The target is a homing endonuclease LAGLIDADG domain-containing protein from Agaricomycetes.

Target sequence: MNKALKEMLVGVILGDAHIKKTGLNKAFISFEQSIKKLDYLNHLLTITKNEGLSLMNDKLREYTRTDLRNSSISQSGYFRTHSIEQLKPIADLFLDYSGKKVIPLNIAEHLTPRSLAFWIMDDGQHVKNGGLTLCTTPP

Starting nanobody, numbered sequentially like the target: DVQLVESGGGVVQPGGSLRLSCVASGYTSSIAAYGWYRQAPGKEREKVAHIFPRGFTLYADSAKGRFTISRDESKNTVYLQMNSLRPEDTAAYYCRAMDLYRRESYWGQGTLVTVSS

Backbone model:
Amino acid sequence: MNKALKEMLVGVILGDAHIKKTGLNKAFISFEQSIKKLDYLNHLLTITKNEGLSLMNDKLREYTRTDLRNSSISQSGYFRTHSIEQLKPIADLFLDYSGKKVIPLNIAEHLTPRSLAFWIMDDGQHVKNGGLTLCTTPP
Amino acid sequence: DVQLVESGGGVVQPGGSLRLSCVASGYTSSIAAYGWYRQAPGKEREKVAHIFPRGFTLYADSAKGRFTISRDESKNTVYLQMNSLRPEDTAAYYCRAMDLYRRESYWGQGTLVTVSS
Repeated sequence: MNKALKEMLVGVILGDAHIKKTGLNKAFISFEQSIKKLDYLNHLLTITKNEGLSLMNDKLREYTRTDLRNSSISQSGYFRTHSIEQLKPIADLFLDYSGKKVIPLNIAEHLTPRSLAFWIMDDGQHVKNGGLTLCTTPP
Repeated sequence: DVQLVESGGGVVQPGGSLRLSCVASGYTSSIAAYGWYRQAPGKEREKVAHIFPRGFTLYADSAKGRFTISRDESKNTVYLQMNSLRPEDTAAYYCRAMDLYRRESYWGQGTLVTVSS
């Protein structure tokens, strides 16, 4: 798995992306974002395609749902990968023996500025993104 | 748990400056990011800036070049320096602390910024 793909996957799995093991040695990942973040979701799709992950959807799907807690209506975009062996190592990093998402003890070894940007962009469906500029600020 | 208290809001003329402060208390050792968010009346809350433990920062397009997020670890305080303020920056500003391991966020109560002539 190349660096660019790993950086994105680490970030989005820390956020809202869903990863699941399938069978003995495969996993898939699914991506969902508010319609207000479609540019970001298309960016994820482009990275995923360019890095050679096999996709169930080669275009975004859009759908509408009602939040039962407050009757609000939301629109989302969605895509996912096929179940593939290439995702097993990252699934092992983030899933425990029961398939539940956990934060690995060695997470700091996997965090880069780019991973952190994906985490923040992916987090929270009710918060607008306004684009991101990554800066290093001295301590 | 983490408690956040914002301060520094007020009324300012266009082109003016304000410095917001967010004092964090409680168990902060697992906080992986601090952020500033804002919400204007009738609008969705939006990201403004984030800071991470190693000094990396992220800015929304609306904030870059005008706002600076910083942190003083000795005071457990996160700042937002806001320069060249515009009427569209009028909002309630909220501090957020993001606990990576618990996958939880803590929010302050907000501080109001009004930019008007």

All structures and binding outcomes here are computed rather than measured.

What happens with R96K, where the binder's CDR3 residue Arg96 forms a salt bridge with target Asp123? The mutation is computed to be favorable, and this variant becomes the template. Lys96 keeps the bridge, while the binder's Lys47 gains a hydrogen bond to the Asp123 backbone. Lysine's smaller charged tip may let both groups settle around that residue.

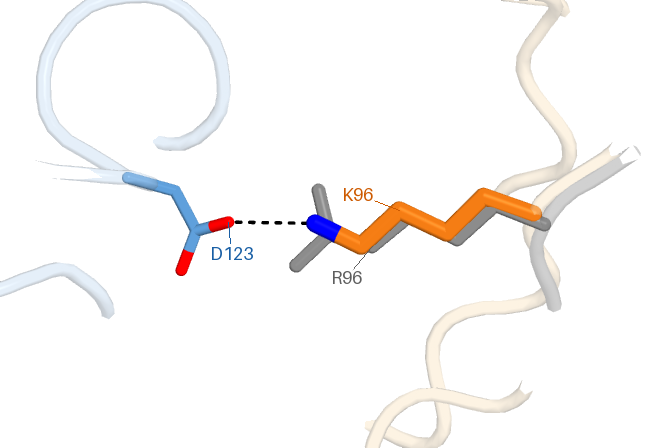
R96K beside target Asp123, with the old side chain gray, the new one orange and target residues blue. Only one of the repeated predictions is pictured each time, with dashes for its possible hydrogen bonds; a bond that most other predictions lack is treated as absent in the text.

How do F56Y and Y101W fare, given that Phe56 in CDR2 rests on target Pro113, and Tyr101 in CDR3 on target Ile103 and Ile107? The variant is inferior by the score and is dropped. Both larger rings keep their partners, and Tyr56 also reaches target Thr136, but the binder's Leu100 and Arg103 lose packing on those isoleucines. Tryptophan may crowd its neighbors.

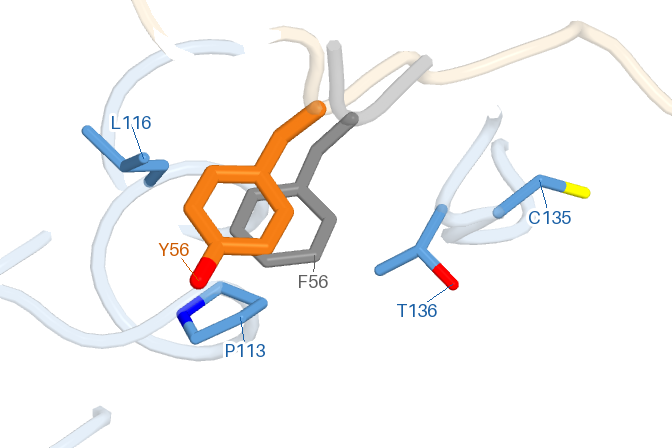
F56Y with target Pro113, Leu116, Cys135 and Thr136.

What about L100I with S105R in CDR3, where Leu100 lies against target Leu14, Ile107 and Trp119, and Ser105 has no lasting contact? The pair is computed to be favorable and enters the template. Ile100 fills the same hydrophobic patch, and Arg105 adds a salt bridge to target Asp123. That charge pairing is a plausible source of the gain, though reshaping position 100 may contribute.

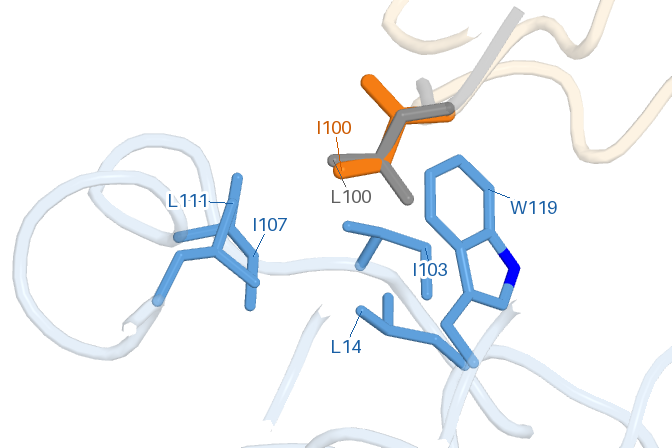
L100I among target Leu14, Ile103, Ile107, Leu111 and Trp119.

Suppose F56E replaces the ring touching target Pro113 and Thr136, while R105Y replaces the arginine paired with target Asp123: what follows? The result is inferior by the score, so the template stands. Glu56 keeps both contacts and Tyr105 hydrogen-bonds to target Trp119, but the salt bridge disappears, as does a backbone bond from the binder's Arg45 to target Lys128. The neutral ring probably compensates poorly for the lost charge.

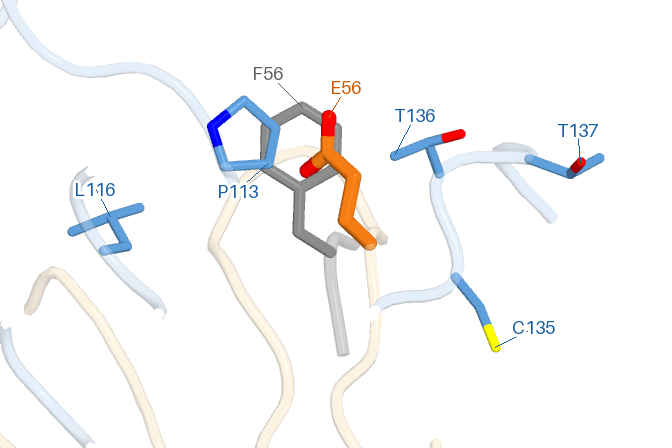
F56E near target Pro113, Leu116, Cys135, Thr136 and Thr137.

Where do Y59E and I100A lead? Tyr59 in CDR2 packs against target Cys135 and bonds backbone to backbone with target Thr133, while Ile100 occupies the hydrophobic patch. These mutations are computed to be unfavorable and are discarded. Glu59 keeps only the backbone bond, and Ala100 reaches Trp119 but not Leu14 or Ile107. Lost nonpolar packing at either site could explain the decline.

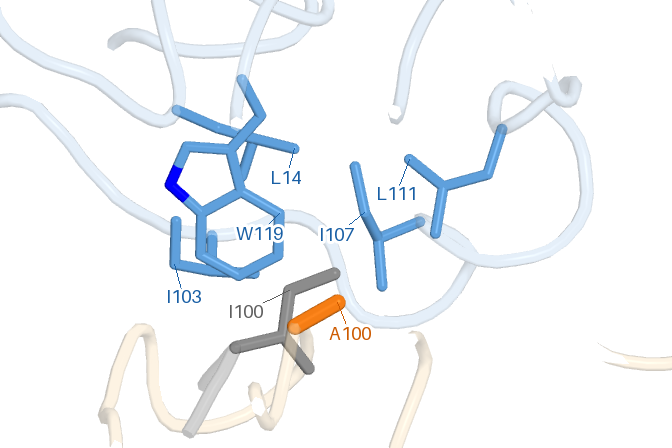
I100A among target Leu14, Ile103, Ile107, Leu111 and Trp119.

And if F56A and Y59R remove the rings resting on target Pro113, Thr136 and Cys135? This variant is superior by the score and becomes the template. Ala56 still touches Pro113 and Thr136, Arg59 keeps the backbone bond to target Thr133, and the binder's Ile100 now reaches target Leu111. Neither ring seems essential, but the contacts do not reveal which mutation helps.

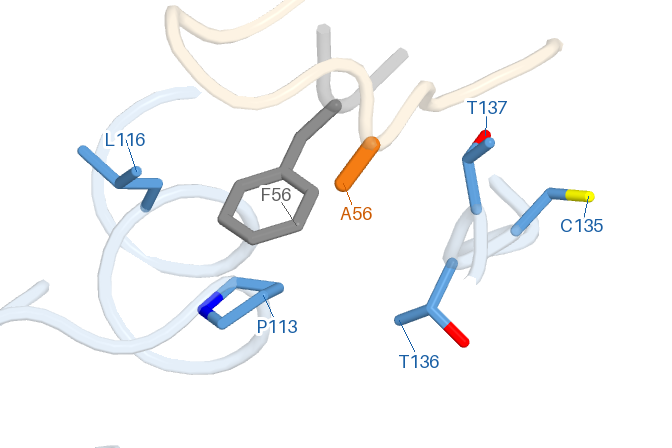
F56A near target Pro113, Leu116, Cys135, Thr136 and Thr137.

What does R54G do to a CDR2 position with no steady hold on the target? It is computed to be about neutral, and the template keeps Arg54. Glycine makes no steady contact either, which suggests this side chain contributes little.

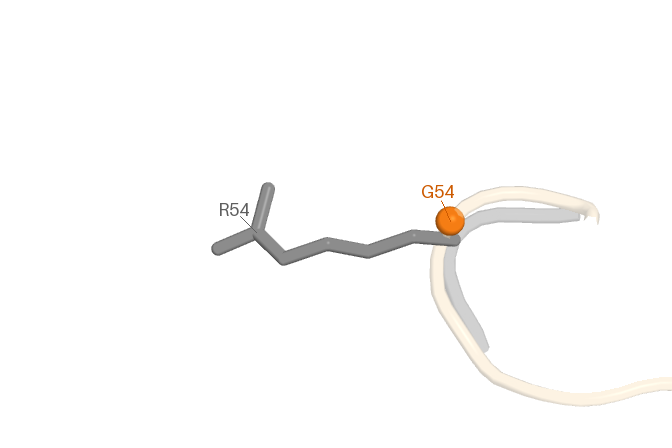
R54G, with no target residue close enough to be drawn.

How does the interface respond to A33G with L58M? Ala33 in CDR1 grazes target Trp119 and Ile120, while Leu58 in CDR2 nestles among target Ala117, Ile120, Leu132, Thr133 and Leu134. The variant is far inferior by the score and is set aside. No reliable bound arrangement emerges, so any reason is tentative: methionine may fit leucine's pocket poorly, or glycine may loosen CDR1.

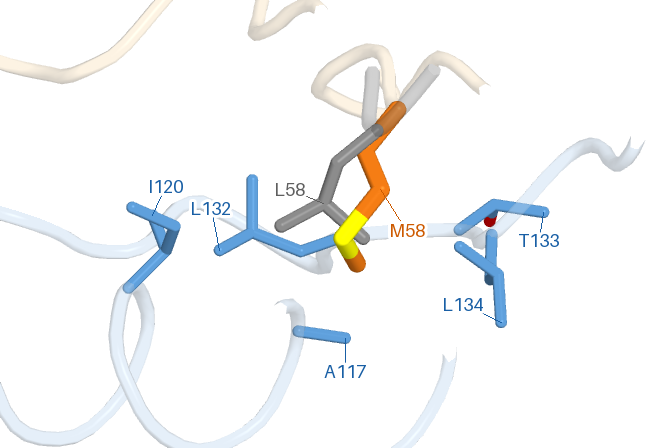
L58M laid onto the template's pose, with target Ala117, Ile120, Leu132, Thr133 and Leu134.

What comes of A33R with I100L, changing the alanine beside target Trp119 and Ile120 and the isoleucine on target Leu14, Ile107, Leu111 and Trp119? The pair is computed to be strongly unfavorable and is not kept. The binder's placement is again uncertain. Since earlier templates accommodated Leu100, suspicion falls on the long, charged Arg33 beside a hydrophobic surface.

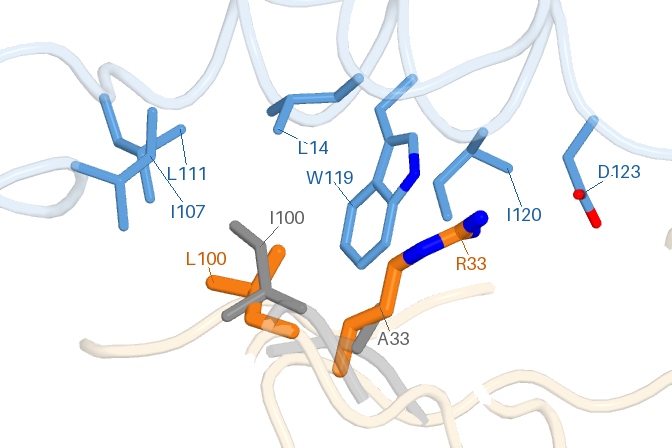
I100L and A33R laid onto the template's pose, with target Leu14, Ile107, Leu111, Trp119, Ile120 and Asp123.

What if T57I and L58V alter the threonine whose backbone bonds to target Cys135 and the leucine in the pocket by target Ile120? By the score this variant is far inferior, and the template stays. Ile57 preserves the backbone bond, but the shorter Val58 no longer reaches Ile120 or target Thr133. An underfilled pocket is a likely cause, though Ile57 may share responsibility.

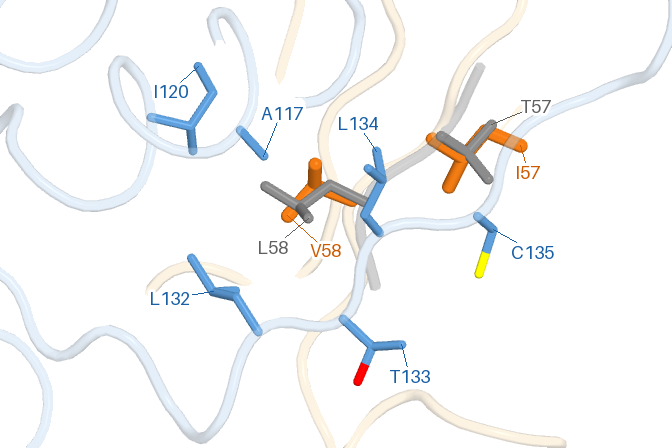
L58V and T57I with target Ala117, Ile120, Leu132, Thr133, Leu134 and Cys135.

How do Y101I and R105Y compare with the template? Tyr101 covers target Ile103, Leu105 and Ile107 and hydrogen-bonds to the Leu105 backbone, while Arg105 pairs with target Asp123. Together they are computed to be highly unfavorable and are rejected. Ile101 only brushes the surface, and Tyr105 touches Asp123 without a salt bridge. CDR3 seems to lose two anchors at once.

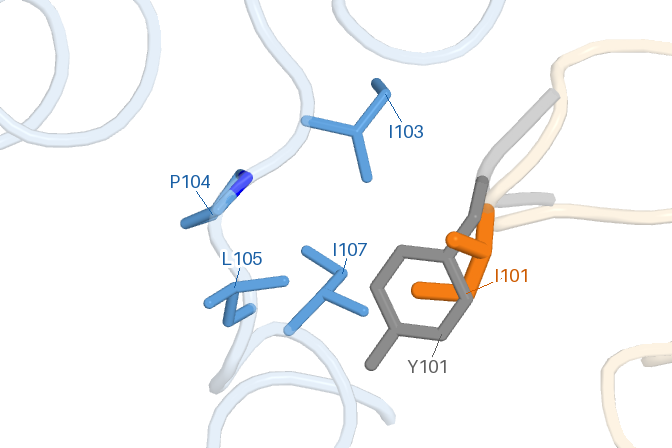
Y101I with target Ile103, Pro104, Leu105 and Ile107.

What is the effect of M98G with D99Y in CDR3, where Met98 lies across target Trp119, Ile120 and Asp123, and Asp99 skims Trp119? The variant is markedly inferior by the score and goes no further. Both new residues hardly meet Trp119, the binder shifts, and its Glu44 loses a salt bridge to target Lys36. Methionine's packing may help hold the whole arrangement in place.

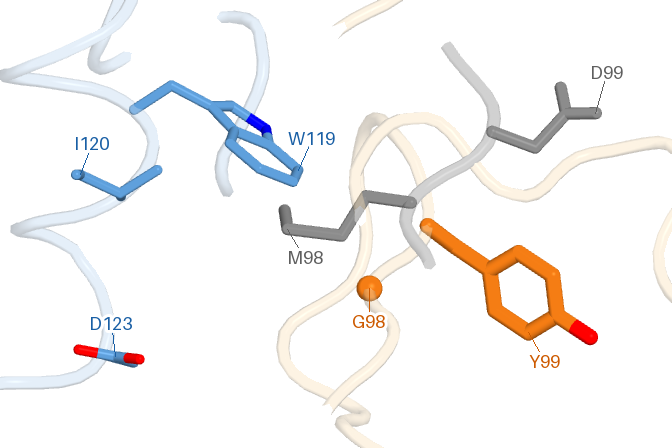
M98G and D99Y with target Trp119, Ile120 and Asp123.

What of F52T with D99E, where Phe52 in CDR2 presses on target Leu116 and Ile120, and Asp99 lightly touches target Trp119? This combination is computed to be very unfavorable, leaving the template unchanged. Glu99 remains peripheral, while Thr52 scarcely reaches Leu116. A small polar side chain probably cannot cover this hydrophobic surface as the ring does.

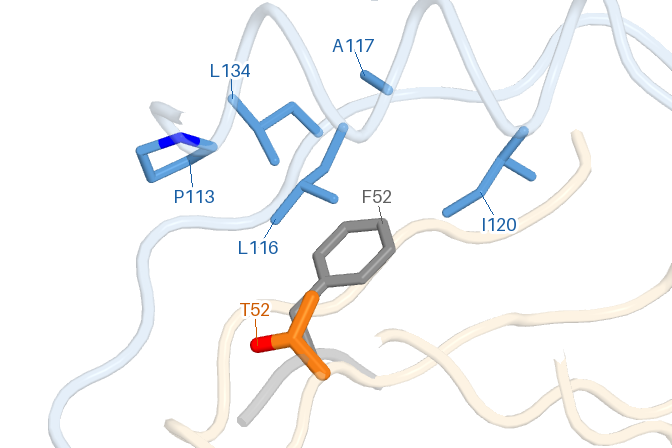
F52T with target Pro113, Leu116, Ala117, Ile120 and Leu134.

What happens when L58G takes the leucine from the pocket around target Ile120 and Leu134, and I100Y replaces the isoleucine between target Leu14 and Trp119? The variant is far inferior by the score and is abandoned. No dependable complex is predicted. Glycine may leave one site empty while tyrosine overfills the other.

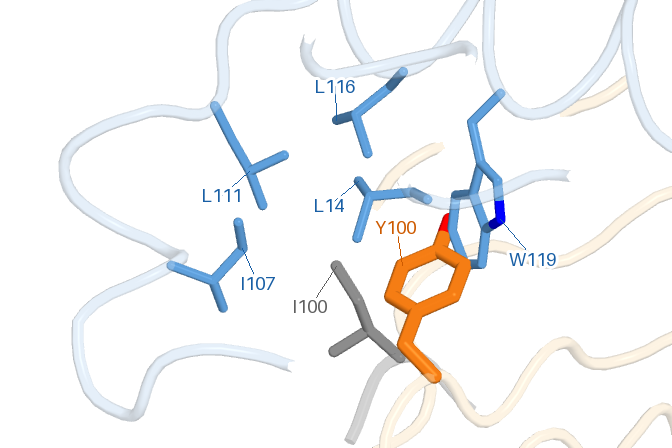
I100Y laid onto the template's pose, with target Leu14, Ile107, Leu111, Leu116 and Trp119.

What does R105Y do alone, replacing the arginine that bridges to target Asp123? It is computed to be strongly unfavorable, and Arg105 stays. Tyr105 merely rests against Asp123, and the binder's Lys47 loses hydrogen bonds to the backbones of target Ile120 and Asp123. This isolated mutation suggests that the positive charge supports a wider polar network, and it fits both earlier variants containing Tyr105.

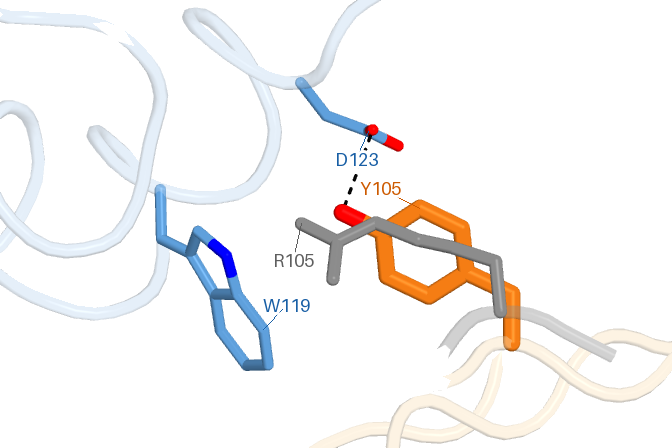
R105Y with target Trp119 and Asp123.

The best design carries F56A, Y59R, R96K, L100I and S105R. It is far superior to the start by the score, with a confidently predicted interface.

Final sequence: DVQLVESGGGVVQPGGSLRLSCVASGYTSSIAAYGWYRQAPGKEREKVAHIFPRGATLRADSAKGRFTISRDESKNTVYLQMNSLRPEDTAAYYCKAMDIYRRERYWGQGTLVTVSS

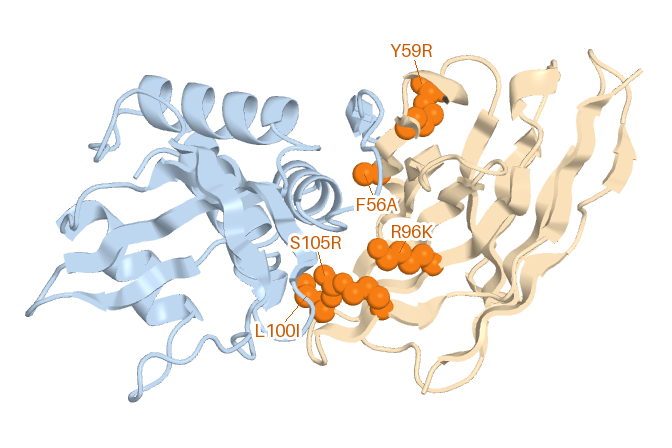
The final complex, with the target pale blue, the binder pale orange and side chains that differ from the start as orange spheres.

The predictions favor positive charges facing target Asp123, from the binder's Lys96 and, most clearly, Arg105. They also favor closely fitted nonpolar side chains around target Leu116, Trp119 and Ile120: Phe52, Leu58, Met98 and Ile100, with Tyr101 covering target Ile103 to Ile107. Evidence for these comes from paired mutations and is less certain.

Binder positions 57 and 59 bond to the target's strand through their backbones, and framework Arg45, Lys47 and Asp61 hold the target loop from Lys128 to Gly131. Positions 56 and 59 need no ring, and position 54 needs no side chain. The predictions argue against tyrosine at 105 and, more tentatively, against shrinking the nonpolar anchors, enlarging 100 or 101, or replacing Ala33.